Side-chain requirements of a minibinder against a Bacteroidota acyl-CoA thioesterase

The target was an acyl-CoA thioesterase from Bacteroidota, a type of enzyme that hydrolyses acyl-CoA thioesters. Its site consisted mainly of loops and strands, and combined hydrophobic side chains with charged ones and exposed backbone. All structures and binding outcomes described here were predicted in silico rather than measured.

Target sequence: MKKSKQENSTLKFSHQIRVRFNEVDSMHVVWHGNYVKYFEDGREAFGRAFDLSYLDAKKHGFAIPIVKMSLEYKLPLRYGEVATIETIYLNSRAAKIVFSYRIKNENGQTVCTGETTQVFTNSEVGDMSLNLPEFYKDWKQKHGLLYD

Starting binder, 93 residues: MSEAYRRVQRALEGFERRGVKIRGILLYSDGSDYYRPVYVVESEDLPEEIARELEEALERYAEIAISGDDDEYERALEELARRLERLLRRAER

In silico complex, binder last:
């Protein structure tokens, strides 16, 4: 049995947002599509905190497009609520970035979970990287995440 | 790095030394809004049959690497190493 990413030291970062009026739908709850934006907010906050942002990849010649996303909606969020987006890096041996997300309401209850997978593409020509980029390997080593 | 990873890198270097260019492309479908990996192999001297098999091997590996866990990744990497080594030997004949 493999307990891959969960057994290693895991980086995570929590970011807060307040639900805006224009984010709710006719049922007075956050429209389901806006949770994707909340994931992006969390992912960007993580990147700033740990130097693994779109701009960090770009400095080394890479874009990091999302190629897979999944979400599960558990509880609603309403206008004016403060939510915490917890973004968890899931370490992987493959040349990809996997994030798990947990959004909690003010009562600490999980309202939404999700997962994204990003790959590395060459910024100039758009080709997808087959290999683990050197900068990403260095980043993993800096944080104690590189597999022996 | 695993031994399989190093075997893959060595095989890819072997193809590169033979003038083979390999491009990984993320195909985007407007209707489905999803990406999938496709590989294009370009070479003046590589037999077309070997080029197609190389593309297929890389595409299968990439699909598993993107979607799978680390166990699936390592098995896919080992298989890729074996396939690349076989194809390189055939190309060197």
């Amino acid at each position: 049995m493999k307990k891959s990413k969960q057994e290693n030291s895991t980086l995570k970062f929590s970011h807060q947002i307040r639900v805006r009026f224009n984010e709710v739908d006719s049922m007075h709850v956050v429209w389901h599509g806006n949770y994707v934006k909340y994931f992006e907010d969390g992912r960007e906050a993580f990147g700033r905190a740990f130097d693994l942002s779109y701009l960090d990849a770009k400095k080394h010649g890479f874009a990091i497009p999302i190629v897979k996303m999944s979400l599960e909606y558990k509880l609603p969020l309403r206008y004016g609520e403060v939510a915490t987006i917890e973004t968890i890096y899931l370490n992987s041996r493959a040349a990809k970035i996997v994030f798990s997300y947990r959004i909690k309401n003010e009562n600490g209850q999980t309202v939404c979970t999700g997962e994204t997978t990003q790959v590395f593409t060459n910024s100039e020509v758009g080709d997808m990287s087959l290999n683990l980029p050197e900068f990403y390997k260095d980043w993993k080593q800096k944080h104690g995440l590189l597999y022996d | 790095m695993s031994e399989a990873y190093r075997r893959v890198q060595r095989a890819l270097e072997g193809f590169e030394r033979r003038g083979v260019k390999i491009r990984g492309i993320l195909l985007y479908s407007d209707g489905s809004d999803y990406y999938r990996p496709v590989y294009v192999v370009e070479s003046e001297d590589l037999p077309e049959e070997i080029a197609r098999e190389l593309e297929e091997a890389l595409e299968r590996y990439a699909e598993i690497a993107i979607s799978g866990d680390d166990d699936e990744y390592e098995r896919a990497l080992e298989e890729l190493a074996r396939r690349l080594e076989r194809l390189l030997r055939r190309a060197e004949r």

Initially, Gly24 in the binder's first strand formed a backbone hydrogen bond with target Met128, while Leu26 lay against target Val67, Val119, Thr121 and Met128. Binder Tyr39 and Tyr61 helped cover target Leu130. The backbone at the end of the second helix engaged target Lys96, and Asp70, Tyr73 and Glu74 of the third helix gathered around target Arg93. Each variant was made from, and compared with, the working design, meaning the best design up to that point. Residues below belong to the binder unless assigned to the target.

The first variant, with arginine in place of Gln9, proline in place of Leu26 and leucine in place of Tyr73, had much lower predicted affinity. It could not be placed reliably on the target. The mutations altered a hydrogen-bond partner of target Asn131, the strand's hydrophobic contact and the ring against target Arg93 and Ala94, so no single cause could be assigned.

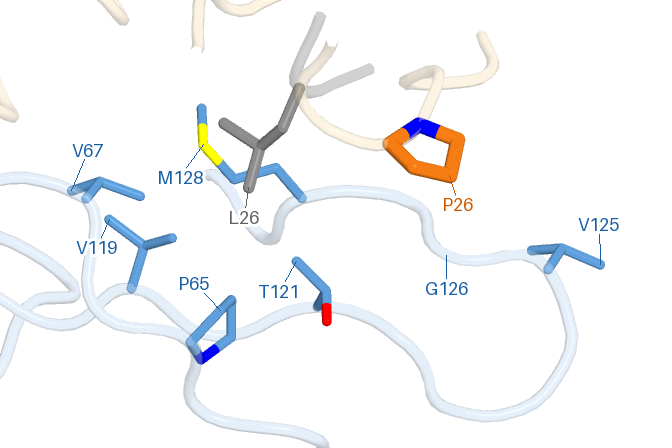
Proline (orange, new) in place of Leu26 (gray, old), with target Val67, Val119, Thr121 and Met128 (blue). Each close-up shows one of several predicted models, with close polar atoms joined by dashes; a bond that most other predictions lack is treated as absent in the text.

Glutamate in place of Lys21, methionine in place of Ile25 and isoleucine in place of Asp33 left predicted affinity essentially unchanged. None of the original residues had consistently touched the target, and of the replacements only Met25 grazed it, at Gly126 and Met128. Elsewhere, Tyr5 gained a hydrogen bond to target Asn131 while Leu58 lost contact with target Leu130. The starting design was retained.

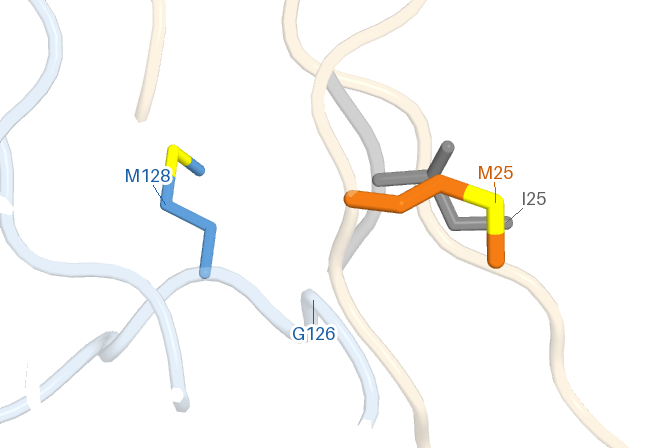
Methionine in place of Ile25, with target Gly126 and Met128.

Tyrosine in place of Asp71, together with glutamate in place of Tyr73, was predicted to destabilize the complex. No dependable binding mode emerged. Of these third-helix residues, only Tyr73 had made steady contact, suggesting that a carboxylate could not replace its broad ring against target Arg93, despite the complementary charge.

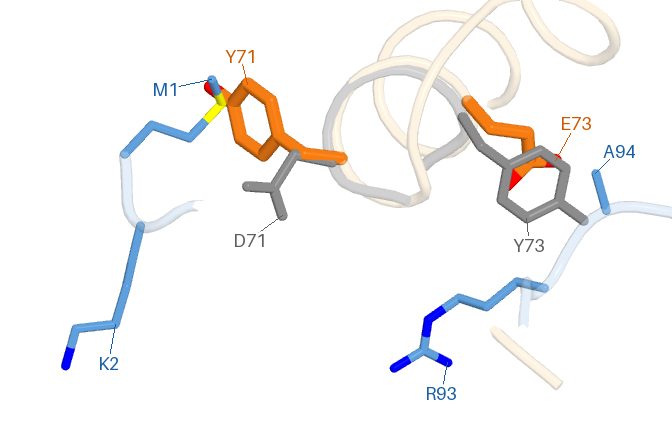
Glutamate in place of Tyr73 and tyrosine in place of Asp71, with target Arg93 and Ala94.

Methionine in place of Tyr5, lysine in place of Ile25 and tryptophan in place of Tyr39 were expected to enhance affinity, and this variant became the working design. Met5, in the first helix, rested against target Asn131, which tyrosine had only brushed. Lys25 brought a positive charge near target Asp127, and Trp39 presented a larger ring from the second strand to target Met128 and Leu130. Ile66 also reached target Val67, although the Gln9 hydrogen bond and the Leu58 contact disappeared. Closer packing and charge complementarity may both have contributed.

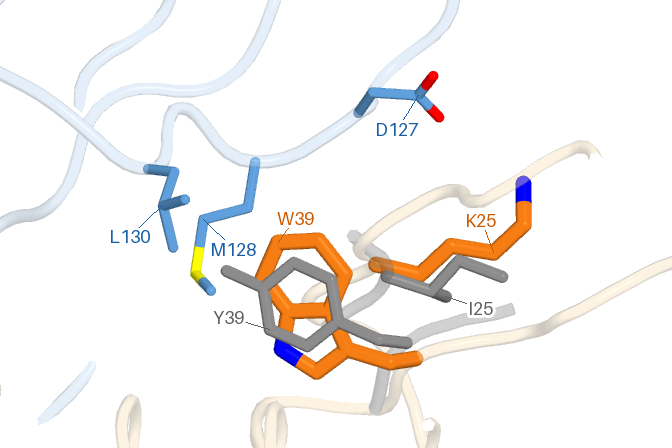
Tryptophan in place of Tyr39 and lysine in place of Ile25, with target Asp127, Met128 and Leu130.

With phenylalanine in place of both Met5 and Tyr61, and asparagine in place of Ser67, predicted affinity stayed about the same, and the variant was set aside. The phenylalanines preserved the contacts with target Asn131 and Leu130, respectively. Asn67 added a hydrogen bond to target Lys68, without net benefit in this combination.

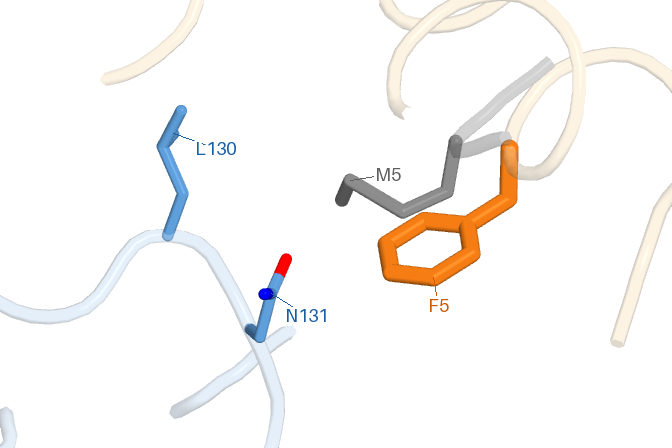
Phenylalanine in place of Met5, with target Leu130 and Asn131.

Aspartate in place of Tyr34 and leucine in place of Tyr35 were predicted to stabilize the complex, and both loop mutations were carried forward. Position 34 made no lasting contact before or after, while Leu35 lay against target Val67 as tyrosine had. A compact aliphatic side chain may have suited the valine better, but the contacts did not explain the gain.

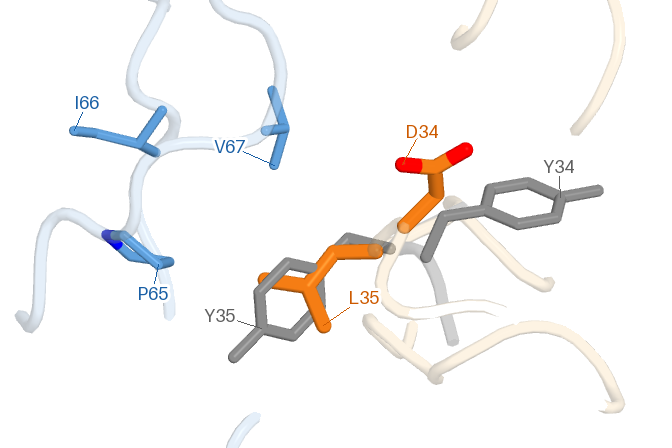
Leucine in place of Tyr35 and aspartate in place of Tyr34, with target Pro65, Ile66 and Val67.

A variant carrying isoleucine in place of Arg23, tyrosine in place of Gly24 and glycine in place of Asp70 was expected to reduce affinity greatly. Its position on the target was uncertain. Arg23 had lain against target Asp127, and Asp70 had hydrogen-bonded to target Ser92 and the backbone of target Arg93. Besides removing those side chains, the mutations added bulk where Gly24 met the backbone of target Met128, possibly obstructing that close approach.

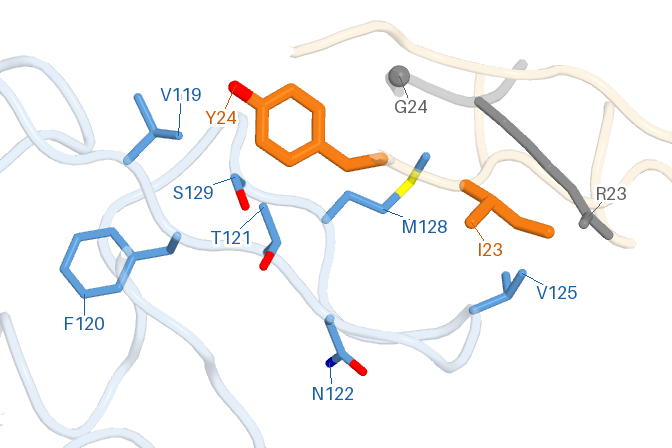
Tyrosine in place of Gly24 and isoleucine in place of Arg23, with target Thr121, Val125 and Met128.

Leucine in place of Tyr61, glycine in place of Asp70 and aspartate in place of Tyr73 gave far lower predicted affinity, with no credible arrangement of the complex. The variant lacked the rings that had covered target Leu130 and Arg93, as well as the carboxylate at target Ser92. Glycine may also have loosened the third helix.

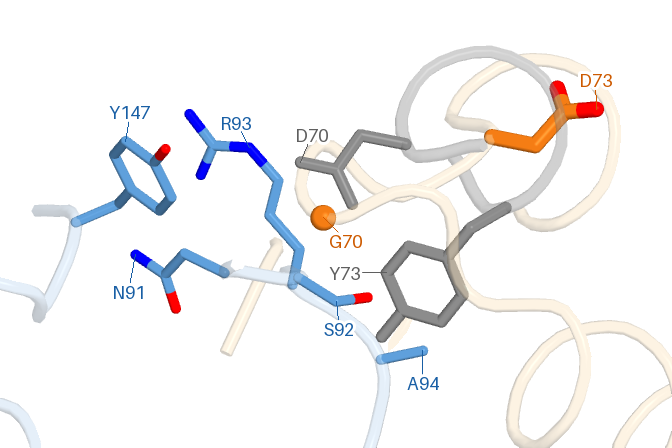
Glycine in place of Asp70 and aspartate in place of Tyr73, overlaid on the working design's pose with target Ser92, Arg93 and Ala94.

Arginine in place of Pro37, alanine in place of Ser67 and threonine in place of Asp70 were predicted to destabilize the complex severely. The new contacts could not be established. Pro37 had rested on target Met128, a nonpolar partner probably ill suited to arginine, and threonine lacked the charge that Asp70 presented near target Arg93. Ser67 had made only marginal contact.

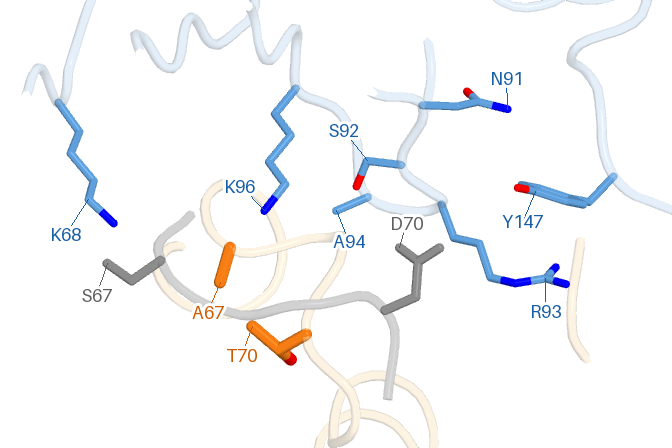
Threonine in place of Asp70 and alanine in place of Ser67, overlaid on the working design's pose with target Lys68, Ser92, Arg93 and Lys96.

For phenylalanine in place of Leu26, isoleucine in place of Leu35 and glutamine in place of Glu74, predicted affinity was lower. Each seemingly conservative mutation gave something up. Phe26 remained on target Val67, Val119 and Thr121 but left target Met128, and the β-branched Ile35 no longer held target Val67. Neutral Gln74 lost both the salt bridge and the packing with target Arg93.

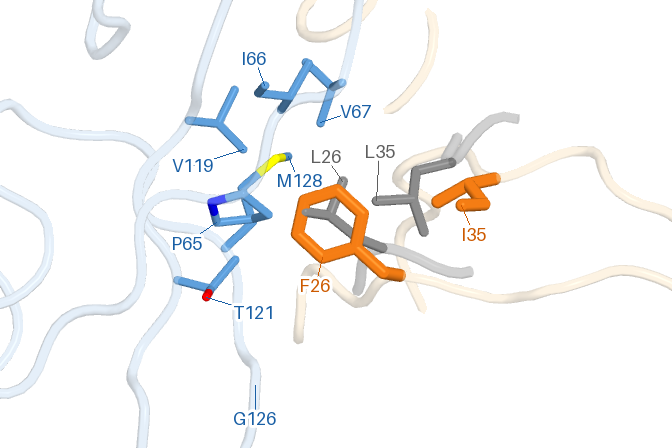
Phenylalanine in place of Leu26 and isoleucine in place of Leu35, with target Val67, Val119, Thr121 and Met128.

Aspartate in place of Gln9, serine in place of Gly68 and histidine in place of Asp70 were expected to reduce affinity sharply, and the binding geometry was unresolved. In the working design, Gln9 had regained its hydrogen bond to target Asn131, and the Gly68 backbone bonded to target Lys96. Serine may have strained that loop, while histidine probably could not reproduce the hydrogen bonds of Asp70.

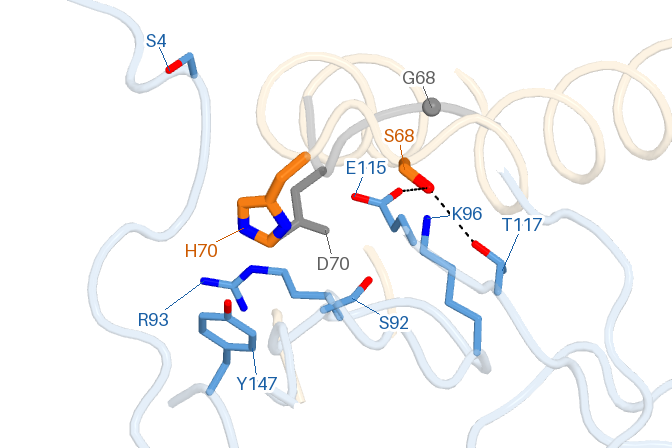
Histidine in place of Asp70 and serine in place of Gly68, with target Ser92, Arg93, Lys96 and Tyr147.

Combining tyrosine in place of Gly24, aspartate in place of Ile66 and phenylalanine in place of Tyr73 produced much lower predicted affinity and no trustworthy structure of the complex. Aspartate would have put a charge where Ile66 met the hydrophobic target Val67 and Val119, and tyrosine could have crowded the backbone pairing. The effect of simply removing the Tyr73 hydroxyl could not be separated from these changes.

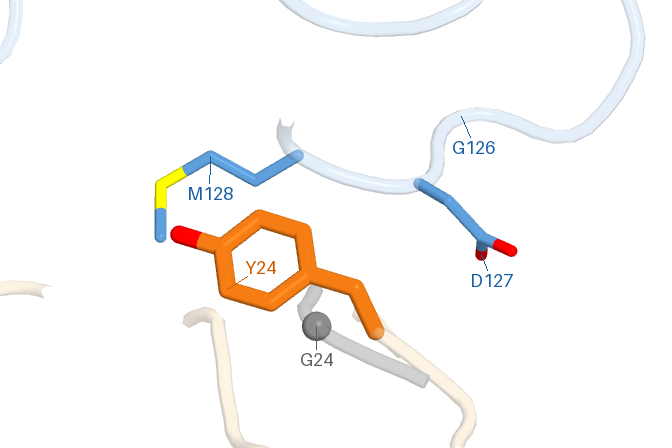
Tyrosine in place of Gly24, overlaid on the working design's pose with target Gly126, Asp127 and Met128.

Glutamate in place of Leu26, with alanine in place of both Ser67 and Gly68, was predicted to destabilize the complex greatly. The binder found no well-defined position. Burying a carboxylate among target Val67, Val119 and Met128 was a plausible cause, although losing glycine's conformational freedom beside target Lys96 may also have mattered.

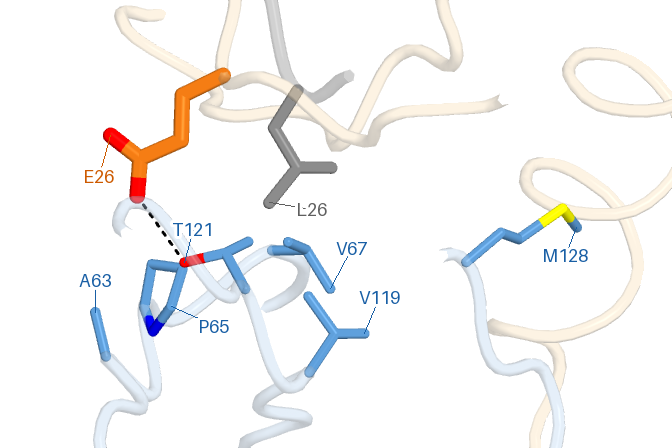
Glutamate in place of Leu26, with target Val67, Val119, Thr121 and Met128.

Proline in place of Leu26 and glutamine in place of the binder's C-terminal Arg93 were expected to reduce affinity. Pro26 touched only target Thr121, giving up leucine's contacts with target Val67, Val119 and Met128, and Asp70 lost its hydrogen bond to target Ser92. Because the terminal residue made no steady contact in either form, diminished packing at position 26 seemed the likelier explanation in this setting.

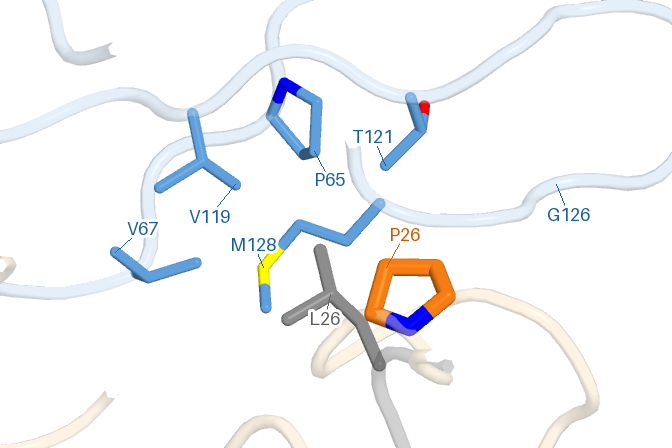
Proline in place of Leu26, with target Val67, Val119, Thr121 and Met128.

With arginine in place of Gln9, valine in place of Lys25 and leucine in place of Tyr73, predicted affinity was far lower, and the interface could not be modelled with confidence. In the working design, Lys25 formed a salt bridge with target Asp127 and a hydrogen bond to the backbone of target Val125, which a valine side chain could not supply. The other two mutations had also appeared together in the first variant, casting suspicion on the pair without distinguishing between them.

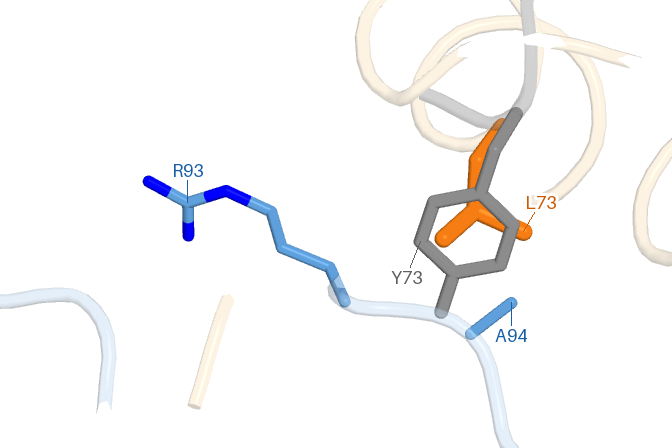
Leucine in place of Tyr73, with target Arg93 and Ala94.

Leucine in place of Gln9, proline in place of Glu48 and asparagine in place of Ser67 gave higher predicted affinity, and all three entered the working design. Asn67, at the end of the second helix, hydrogen-bonded to target Lys68, which serine had scarcely reached. Leu9 merely brushed target Asn131, and position 48 remained out of contact. The new bond may have helped, but it had also formed in an earlier, neutral variant, so it could not take sole credit.

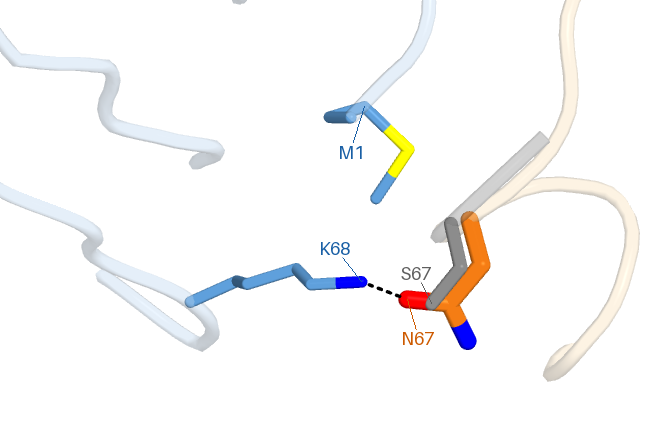
Asparagine in place of Ser67, with target Met1 and Lys68.

Proline in place of both Leu26 and Tyr28, with glutamine in place of the binder's Arg93, was predicted to stabilize the complex, and the variant became the working design. Here Pro26 lay against target Val67, Thr121 and Met128, and Asp34 reached target Lys68, although Trp39 left target Met128. Positions 28 and 93 made no steady contact. Since Pro26 and Gln93 had earlier been unfavorable together, the reversal pointed to Pro28, the three mutations just adopted, or both, perhaps through a change in how the strand and following loop were seated.

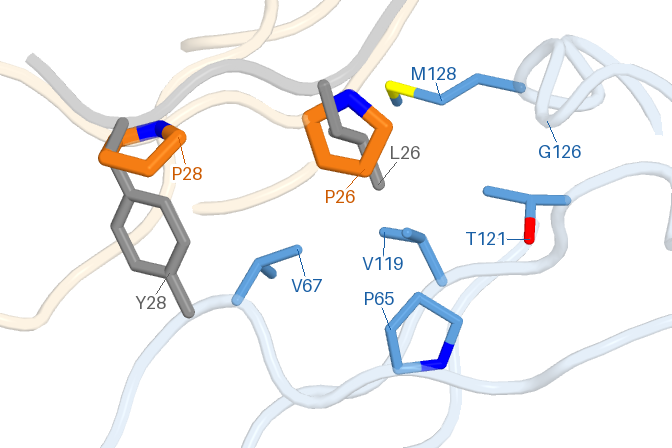
Proline in place of both Leu26 and Tyr28, with target Val67, Val119, Thr121 and Met128.

Arginine in place of Met5, valine in place of Ile66 and phenylalanine in place of Asn67 were expected to reduce affinity greatly. Arg5 traded packing for a hydrogen bond at target Asn131, the shorter Val66 lost target Val67, and Phe67 lay against target Lys68 without hydrogen bonding. The binder also shifted, breaking the links from Lys25 to target Val125 and Asp127 and from Asp34 to target Lys68, which may explain the size of the loss.

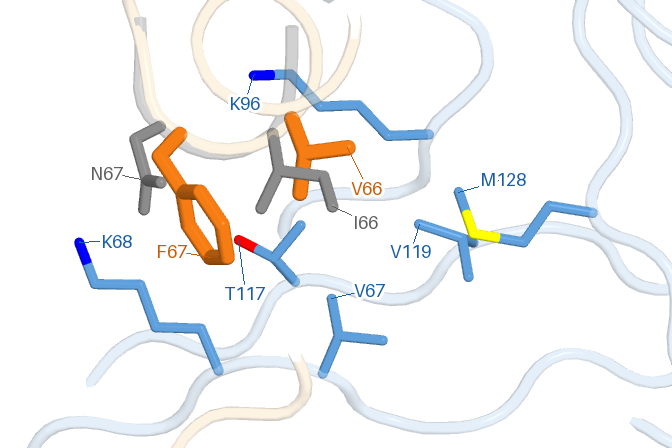
Valine in place of Ile66 and phenylalanine in place of Asn67, with target Val67, Lys68, Lys96 and Val119.

The best design overall was therefore the variant that introduced Pro28. It differed from the start in carrying Met5, Leu9, Lys25, Pro26, Pro28, Asp34, Leu35, Trp39, Pro48, Asn67 and Gln93. Its interface was modelled with confidence, and its predicted affinity was far higher than that of the starting binder.

Final sequence: MSEAMRRVLRALEGFERRGVKIRGKPLPSDGSDDLRPVWVVESEDLPPEIARELEEALERYAEIAINGDDDEYERALEELARRLERLLRRAEQ

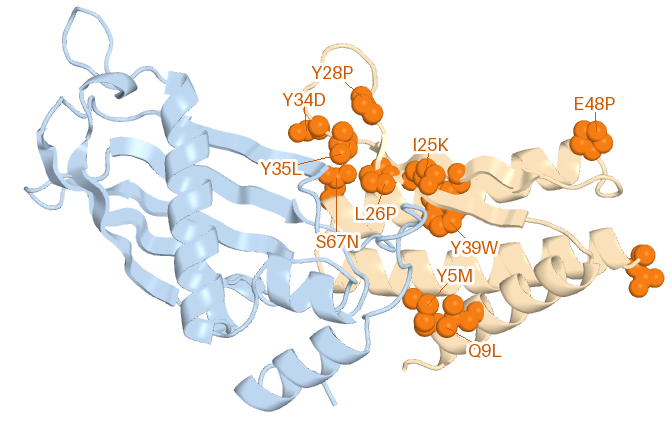
The final complex, with the target pale blue, the binder pale orange and side chains that differ from the start as orange spheres.

Because mutations were made in groups, preferences at single positions remained inferences. The predictions favored nonpolar cover for target Val67, Val119, Met128 and Leu130, supplied by Leu35, Pro37, Ile66 and aromatic rings at positions 39 and 61. Position 26 accepted leucine, or proline in a suitable context, and methionine or phenylalanine at position 5 suited target Asn131. Around this packing, they favored complementary polar groups: Arg23 and Lys25 at target Asp127, Asn67 and Asp34 at target Lys68, and Asp70 and Glu74 with the Tyr73 ring at target Arg93.

The predictions also favored keeping glycine at positions 24 and 68, where the backbone bonded to target Met128 and Lys96. Every variant that replaced either glycine, Asp70 or Tyr73 had lower predicted affinity, as did every variant that put a charge at position 26, 37 or 66, making these the clearest changes to avoid.